# Mutational analysis of a minibinder against universal stress protein F

The target was universal stress protein F from Gammaproteobacteria.

Target sequence: MFNHILIPVDLAHQEQLARLQESARLLIDGAGSITLLYVDPITVHKEALMTQLGEDQYAEHQREAEAQLQSLSESLEVENVTMNVVTREGSAHDQILEYASEISADAILMMASRPGLTDYFIGSTAERVVRHADCSVFVIR

Starting binder sequence: EKYEYFIYILLEKIDKNTYTFPISGKIAKVEIISDTEIKVTYDDKVYDGKLDAKTKIMTADIKDEKGNLIHLEMRDKDVKPSN

Predicted starting complex, target first:
């Protein structure tokens, strides 16, 4: 059994909650922990966001992202599992790999890049995580 | 509704040519048969798979008890990818 699962989430595409719940049950069957990780690309896209939306709307974006992450945690009903939520800033694949190592995750569960976008395989973030992770990686398509 | 999963497993050996990993409350067993062939035993079913002789990546397609298709890509933890 996996005991410490890291789930990086894309808050822009939460329509796959049922698939996320089903996939989490493949990995964890009772006691253990699930950590939901949101990586805010603020350092990568900050200037574009501030230029387009202004500071007040940027702050609102951050609050909404945090609220969505907490709501997703509450909606993911896996019995007898400790749920944690964490936010990080920076490059997604770097932060996923760094945090997985920091918490000694024994599995990473990822959604593939969105179907119907230009990245039609599993996406560059997932591919980089799979290539460099020191644990097993599950990618949901 | 059936789902399709892509699972990338980092394996540790339990014997010379044998690995195990847990999935869905059961243990899958992976056996290296030759330089190019593996066998995956899961839920009392046997699946044929492949071993890439250059990369040492192992692949197989298996099914869970609900009929979901699981695409396995597996590698030995002690075999690091090149730079």
């Amino acid at each position: 059994m996996f005991n410490h699962i890291l789930i990086p989430v894309d808050l822009a595409h939460q329509e796959q909650l049922a698939r996320l719940q089903e996939s989490a049950r493949l990995l964890i069957d009772g006691a253990g922990s699930i950590t939901l990780l949101y990586v805010d690309p603020i350092t990568v896209h900050k200037e574009a966001l501030m230029t387009q939306l202004g500071e007040d709307q940027y702050a609102e974006h951050q609050r909404e992202a945090e609220a969505q992450l907490q709501s997703l945690s509450e909606s993911l009903e896996v019995e007898n599992v400790t749920m944690n939520v964490v936010t990080r800033e920076g490059s997604a694949h770097d932060q996923i790999l760094e945090y997985a190592s920091e918490i000694s995750a024994d599995a990473i569960l990822m959604m593939a890049s969105r179907p119907g976008l230009t990245d039609y395989f599993i996406g560059s973030t997932a591919e980089r995580v799979v290539r460099h992770a020191d644990c097993s990686v599950f990618v949901i398509r | 509704e059936k789902y399709e999963y892509f699972i990338y497993i980092l394996l540790e050996k339990i014997d010379k040519n044998t690995y195990t990993f847990p999935i869905s409350g059961k243990i899958a067993k992976v056996e290296i048969i030759s330089d190019t062939e593996i066998k995956v035993t899961y839920d009392d079913k046997v699946y044929d798979g492949k071993l890439d002789a250059k990369t040492k990546i192992m692949t197989a397609d298996i099914k869970d008890e609900k009929g979901n298709l699981i695409h396995l890509e597996m590698r030995d933890k002690d075999v690091k990818p090149s730079n």

All structures and effects on binding described here were predicted by computation rather than measured.

## 1. Y5N

The starting design served as the first template, the best design so far on which each mutant was built. Y5N replaced a tyrosine in the binder's first strand that lay against target L26 and I140. Predicted binding resembled that of the template. N5 reached only I140, and binder Y3 and S24 also lost contacts, so the contacts did not explain why the mutation was tolerated. The template was unchanged.

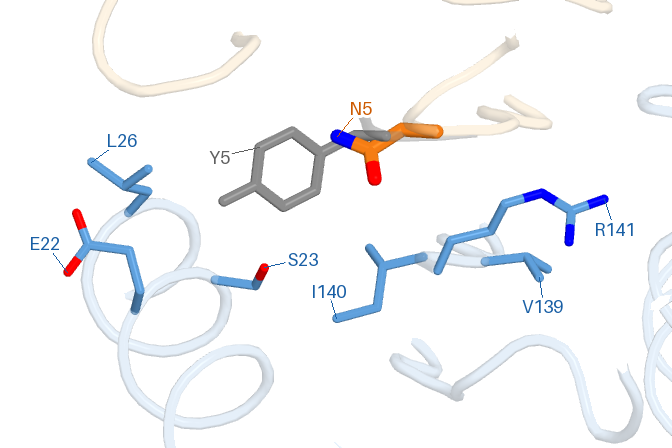
Y5N near target S23, L26 and I140, with the old side chain in gray, the new one in orange and target residues in blue. The close-ups each come from a single predicted structure, whose polar contacts are dashed; only those that persist from model to model count as bonds in the text.

## 2. F6Y and L10D

Both mutations fell in the first strand. Binder F6 formed a backbone hydrogen bond with target V139 and touched R141, while binder L10 contacted target D134, C135 and S136. Predicted affinity declined from that of the template. The complex could not be modelled reliably. A carboxylate beside target D134 may have been repelled, but the two mutations could not be separated.

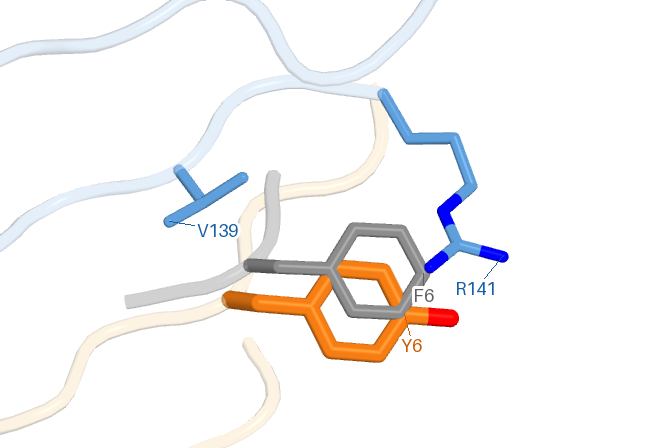
F6Y with target V139 and R141.

## 3. E4D

E4D shortened an acidic loop residue that only grazed target R19 and R141. Its computed effect on binding was strongly favorable, and the mutant became the template. D4 formed backbone hydrogen bonds with both arginines. Binder Y3 moved from target R19 and E22 to hydrogen-bond with Y120, and binder Y5 gained a hydrogen bond to target S23. The shorter side chain probably let the loop settle closer while keeping its negative charge near the arginines.

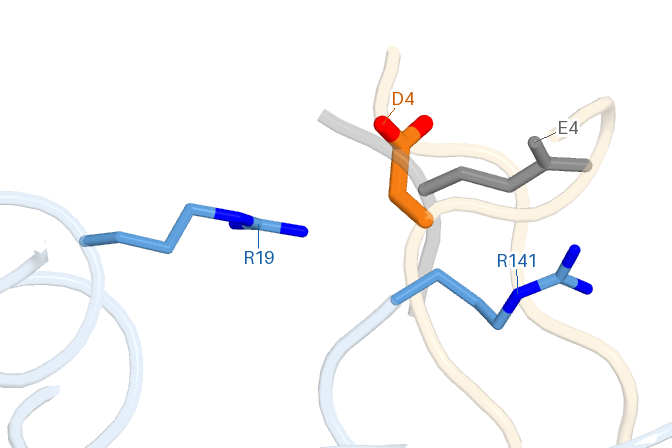
E4D with target R19 and R141.

## 4. Y3E and Y8F

Binder loop residue Y3 contacted target D119 and Y120, while Y8, in the first strand, covered target I122, V130, V137 and V139. With both replaced, the modelled interaction lost strength against the template. F8 preserved the contacts of Y8, but E3 merely brushed target R141, and binder F6 and H71 lost touch with target Y120. Exchanging a ring for an acid near D119 was a plausible cause, although the missing Y8 hydroxyl may also have mattered.

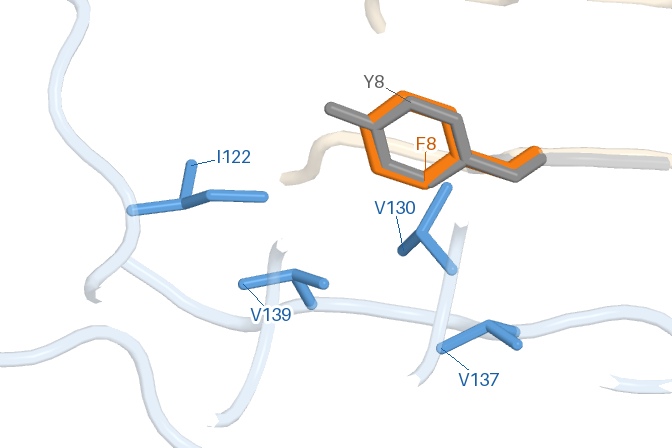
Y8F with target I122, V130, V137 and V139.

## 5. S24N

S24N enlarged a binder loop residue that shared a backbone hydrogen bond with target L26. It left the predicted hold on the target looser. N24 rested against L26 without that bond, and a new contact between binder P22 and target F2 apparently did not compensate.

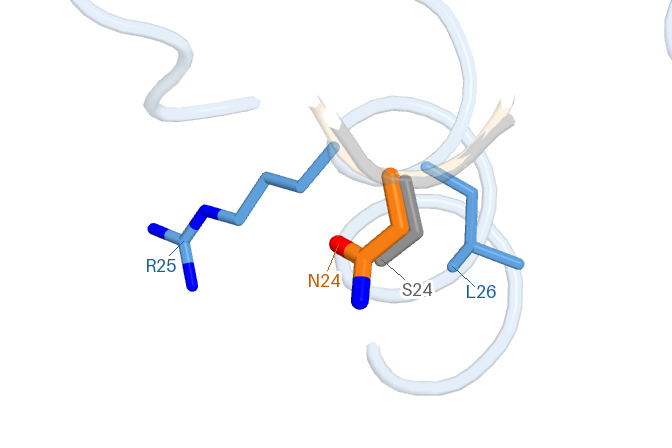
S24N with target R25 and L26.

## 6. I7R

I7R introduced a charge into the first strand, where isoleucine had leaned on target F138. With it applied, predicted binding was greatly reduced. No dependable model of the complex emerged. Arginine was presumably costly to bury against this nonpolar surface.

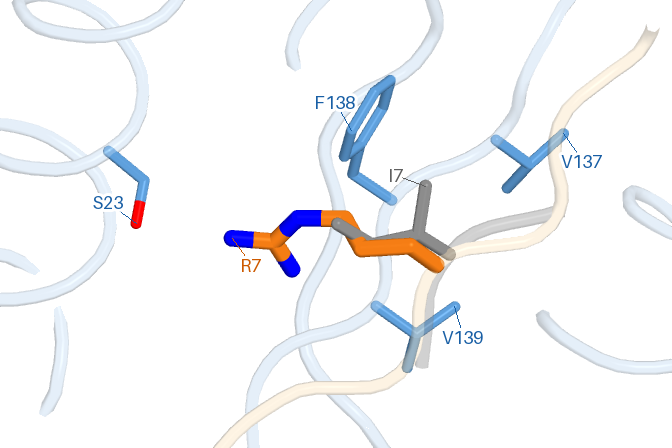
I7R with target S23, V137, F138 and V139.

## 7. Y8W and H71I

Y8W enlarged the ring covering target I122, V130, V137 and V139, and H71I altered a seventh-strand residue touching target Y120. Predicted binding trailed far behind that of the template. I71 still met Y120, but W8 retained only the V130 contact and the backbone bond to V137. Binder Y3 and Y5 lost their hydrogen bonds to target Y120 and S23, although Y3 found other partners. The indole may have been too bulky for the patch, but neither mutation was tested alone.

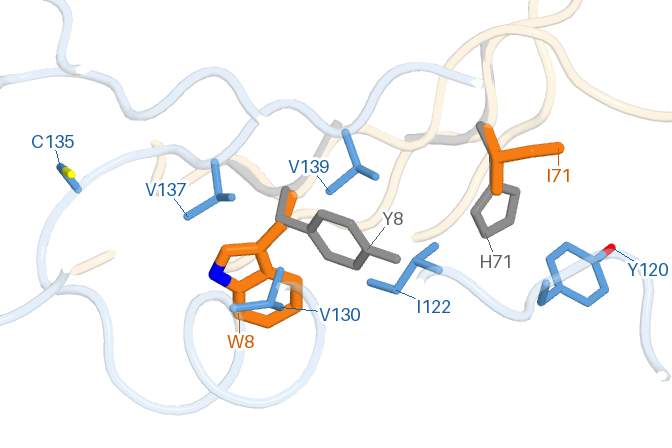
Y8W and H71I with target Y120, I122, V130, V137 and V139.

## 8. F6I

F6I replaced a first-strand ring that contacted target Y120, I122 and R141, at a position whose backbone paired with V139. It left the predicted hold tighter and was carried forward. I6 kept all of these contacts, while binder P22 and S24 gained packing against target F2 and L26, respectively. A beta-branched residue favors strand geometry and may have steadied the pairing.

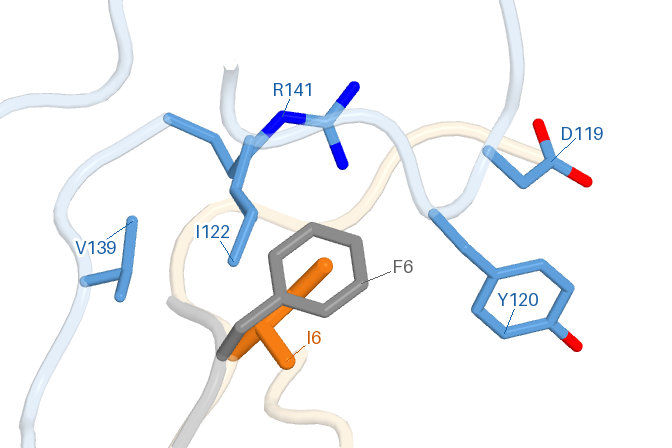
F6I with target Y120, I122, V139 and R141.

## 9. Y5H

In this template, binder Y5 hydrogen-bonded to target R19 and S23 and also lay against L26 and I140. With histidine in its place, binding was expected to be sharply reduced. H5 touched only L26 and I140, and binder D4 lost its bond to target R19. The smaller ring probably could not span both the nonpolar residues and the polar groups of the target helix.

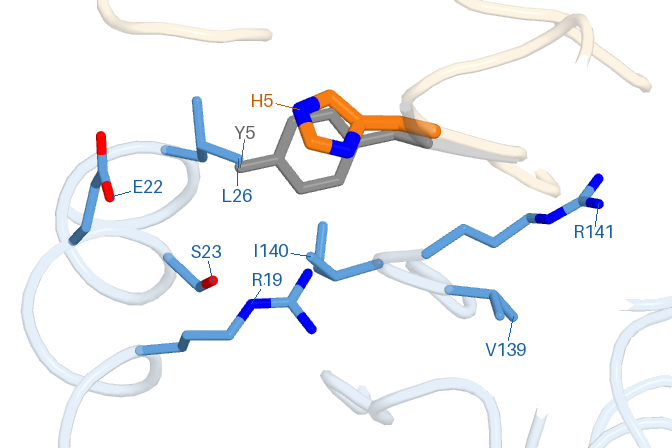
Y5H with target R19, S23, L26 and I140.

## 10. I7F and I23L

Binder I7 sat against target F138, whereas I23, in the second strand, made only glancing contact with target L26 and F138. Predicted binding by the double mutant surpassed that of the template, and both mutations were retained. F7 still contacted F138, L23 remained peripheral near target L26 and L27, and binder I6 lost contact with target I122. Aromatic packing between F7 and F138 may have helped, but the contacts neither explained the gain nor assigned it to one mutation.

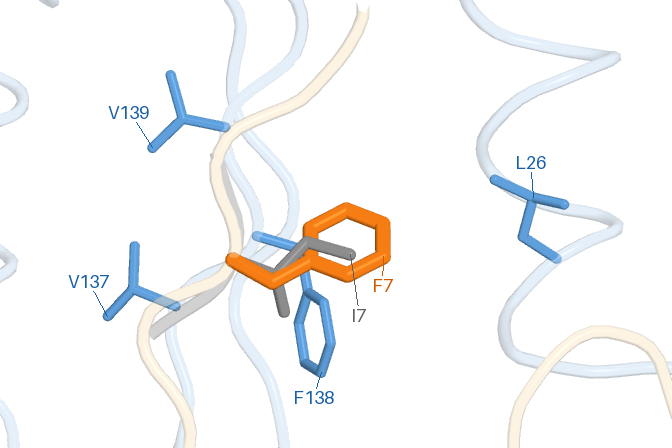
I7F with target L26, V137, F138 and V139.

## 11. H71R

H71R lengthened the seventh-strand residue resting on target Y120. Predicted affinity showed no clear departure from that of the template, and the mutation was not kept. R71 made the same contact, suggesting that this site did not specifically require histidine.

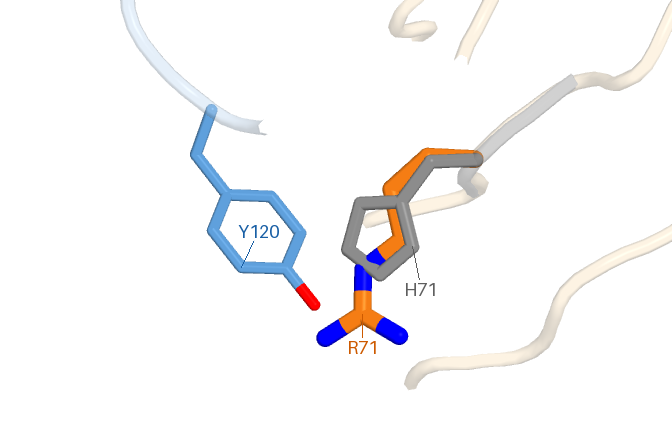
H71R with target Y120.

## 12. Y8L

Y8L removed the aromatic ring that spanned target I122, V130, V137 and V139. Its computed effect on binding was strongly unfavorable. L8 kept the backbone bond to V137, but its side chain reached only V130 and V139. Binder D4 and Y5 also lost hydrogen bonds to target R141 and S23. Hydrophobicity alone appeared insufficient without the reach and flat face of tyrosine.

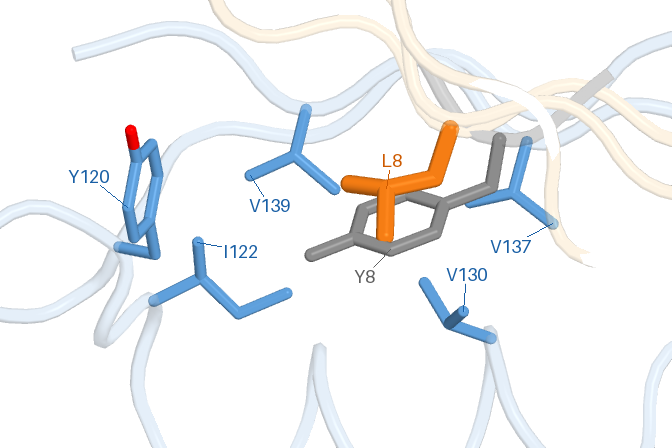
Y8L with target I122, V130, V137 and V139.

## 13. Y8I

Y8I placed a beta-branched side chain over the same nonpolar patch of the target. The modelled interaction lost much of its strength against the template. I8 touched only target V130, and the backbone bond to V137 disappeared. Any benefit to strand geometry was probably outweighed by poor coverage of the patch.

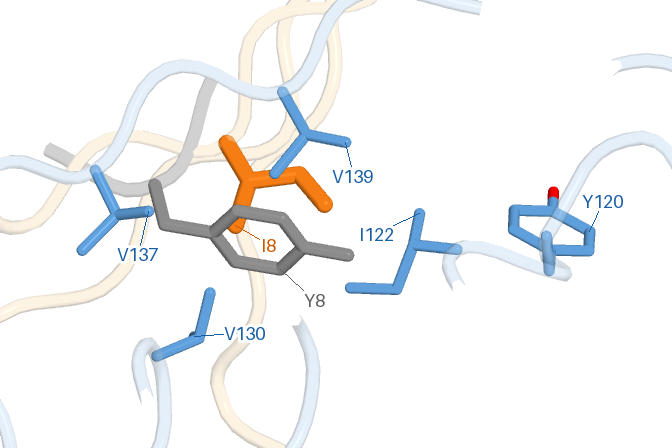
Y8I with target I122, V130, V137 and V139.

## 14. Y5W

Y5W enlarged the binder residue that bridged target R19, S23, L26 and I140. It left the predicted hold on the target looser. W5 packed against all of these and E22, and kept the hydrogen bond to S23 but not the one to R19. The extra surface, and a bond regained between binder Y3 and target Y120, apparently could not replace the tyrosine hydroxyl.

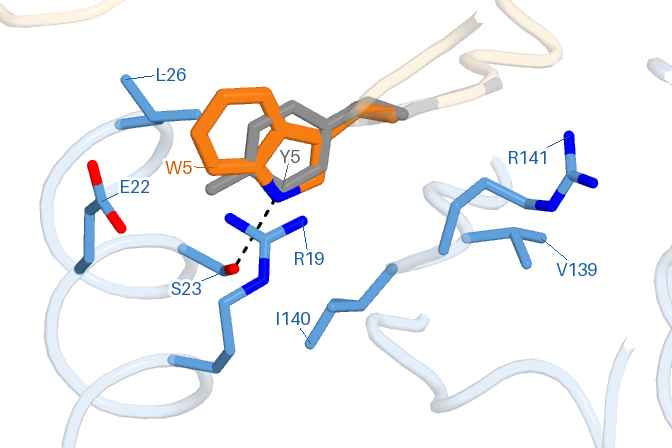
Y5W with target R19, E22, S23, L26 and I140.

## 15. E1L and Y5E

E1L changed the binder's N-terminal residue, which had no stable target contact, and Y5E replaced the ring engaging target R19, S23, L26 and I140. With both applied, predicted binding was greatly reduced. L1 skimmed target T118, E5 retained only I140, and binder D4 and I6 lost interactions with target R19 and R141, respectively. Loss of the ring and a new acid near target E22 were likely contributors, though neither mutation was isolated.

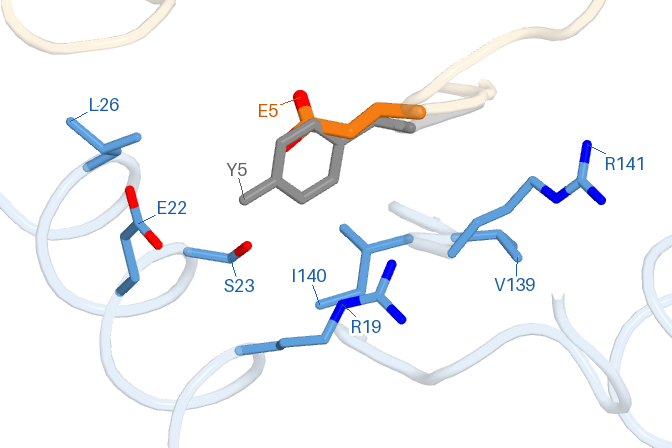
Y5E with target R19, E22, S23, L26 and I140.

## 16. Y5A and Y8H

This mutant replaced both binder Y5, which faced the target helix and I140, and Y8, which covered the patch around target V130. Predicted binding fell far short of that of the template. A5 touched only I140, H8 no longer reached target I122 or V139, and binder Y3 left target D119 and Y120. Both smaller side chains probably underfilled their sites, although their separate effects were unknown.

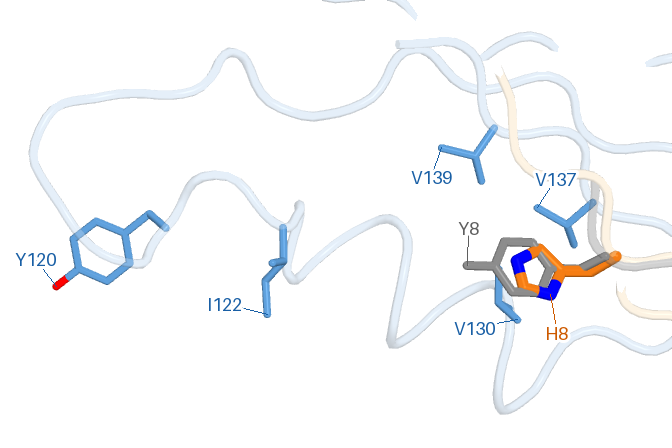
Y8H with target I122, V130, V137 and V139.

## 17. Y3R

Y3R replaced the loop tyrosine lying against target D119 and Y120. Predicted affinity declined from that of the template. R3 contacted and hydrogen-bonded to Y120 but did not engage D119 despite its opposite charge, and binder S24 lost its packing against target L26. The site seemed better served by an aromatic ring than by a flexible charged chain.

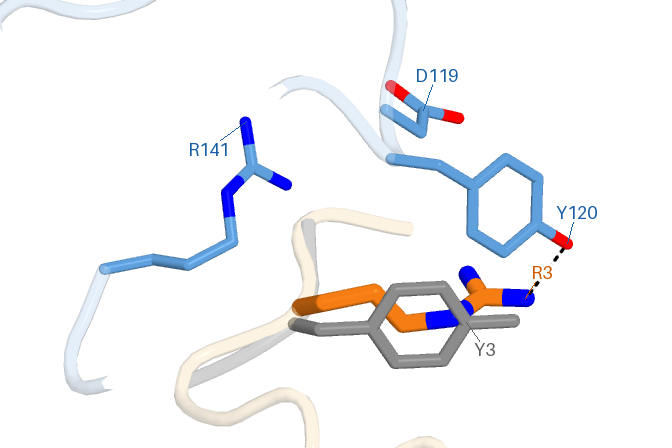
Y3R with target D119, Y120 and R141.

## 18. Y8L and L23V

Y8L, at the position covering target I122, V130, V137 and V139, was combined with L23V, at a second-strand position on the fringe of target L26 and L27. The computed effect on binding was strongly unfavorable. L8 contacted only V139, V23 stayed marginal, and binder Y3 and D4 lost contacts. Since Y8L alone had caused a large predicted loss, it probably accounted for most of this one.

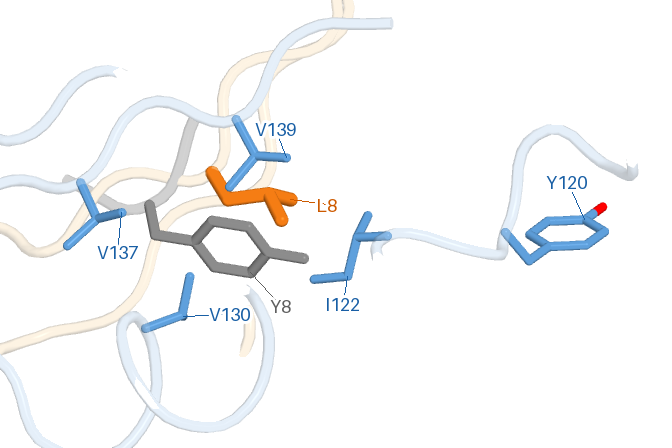
Y8L with target Y120, I122, V130, V137 and V139.

## 19. S24N

S24N was applied to the current template, in which binder S24 both touched target L26 and shared a backbone hydrogen bond with it. The modelled interaction kept about the strength of the template, and the mutation was not adopted. N24 preserved both contacts, unlike in mutant 5, suggesting that the backbone bond mattered more than the identity of the side chain.

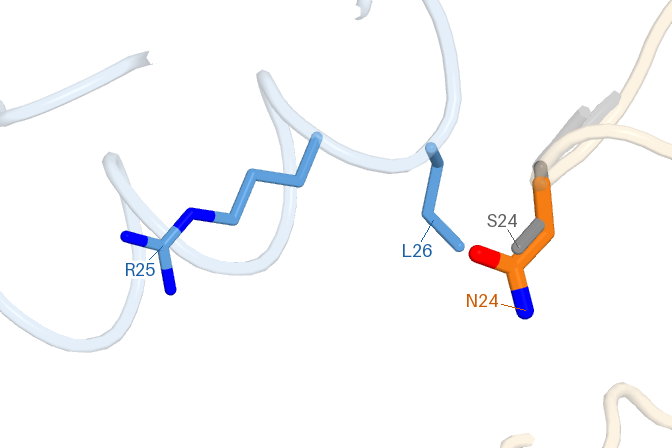
S24N with target R25 and L26.

## Best design and predicted preferences of the target

The best design was mutant 10, which carried E4D, F6I, I7F and I23L and was predicted to bind far better than the starting design.

Final binder sequence: EKYDYIFYILLEKIDKNTYTFPLSGKIAKVEIISDTEIKVTYDDKVYDGKLDAKTKIMTADIKDEKGNLIHLEMRDKDVKPSN

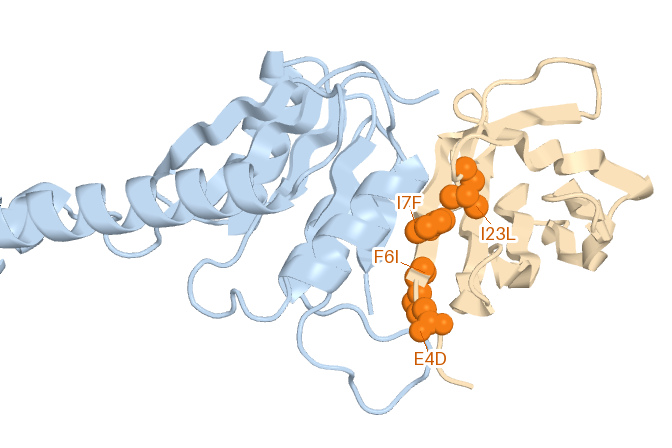
The final complex, with the target in pale blue, the binder in pale orange and side chains that differ from the start as orange spheres.

The predictions favored a binder whose residues 4 to 10 ran along target S136 to R141, secured by backbone hydrogen bonds. On one face of this segment, they favored tyrosine at position 8 to cover target I122, V130, V137 and V139, and isoleucine over phenylalanine at position 6. On the other, they favored tyrosine at position 5, which combined packing against target L26 and I140 with hydrogen bonds to R19 and S23, and a nonpolar residue at position 7, which joined binder I9 against target F138.

In the binder's loops, the predictions preferred aspartate at position 4 near target R19 and R141, tyrosine at position 3 against target Y120, and an intact backbone bond from position 24 to target L26. Position 71 accepted histidine or arginine. They disfavored charged residues at positions 3 and 7, leucine or isoleucine at position 8, and every tested replacement of Y5 once its hydrogen bonds had formed. Tryptophan or histidine at position 8 and aspartate at position 10 also fared poorly, but were examined only alongside other mutations.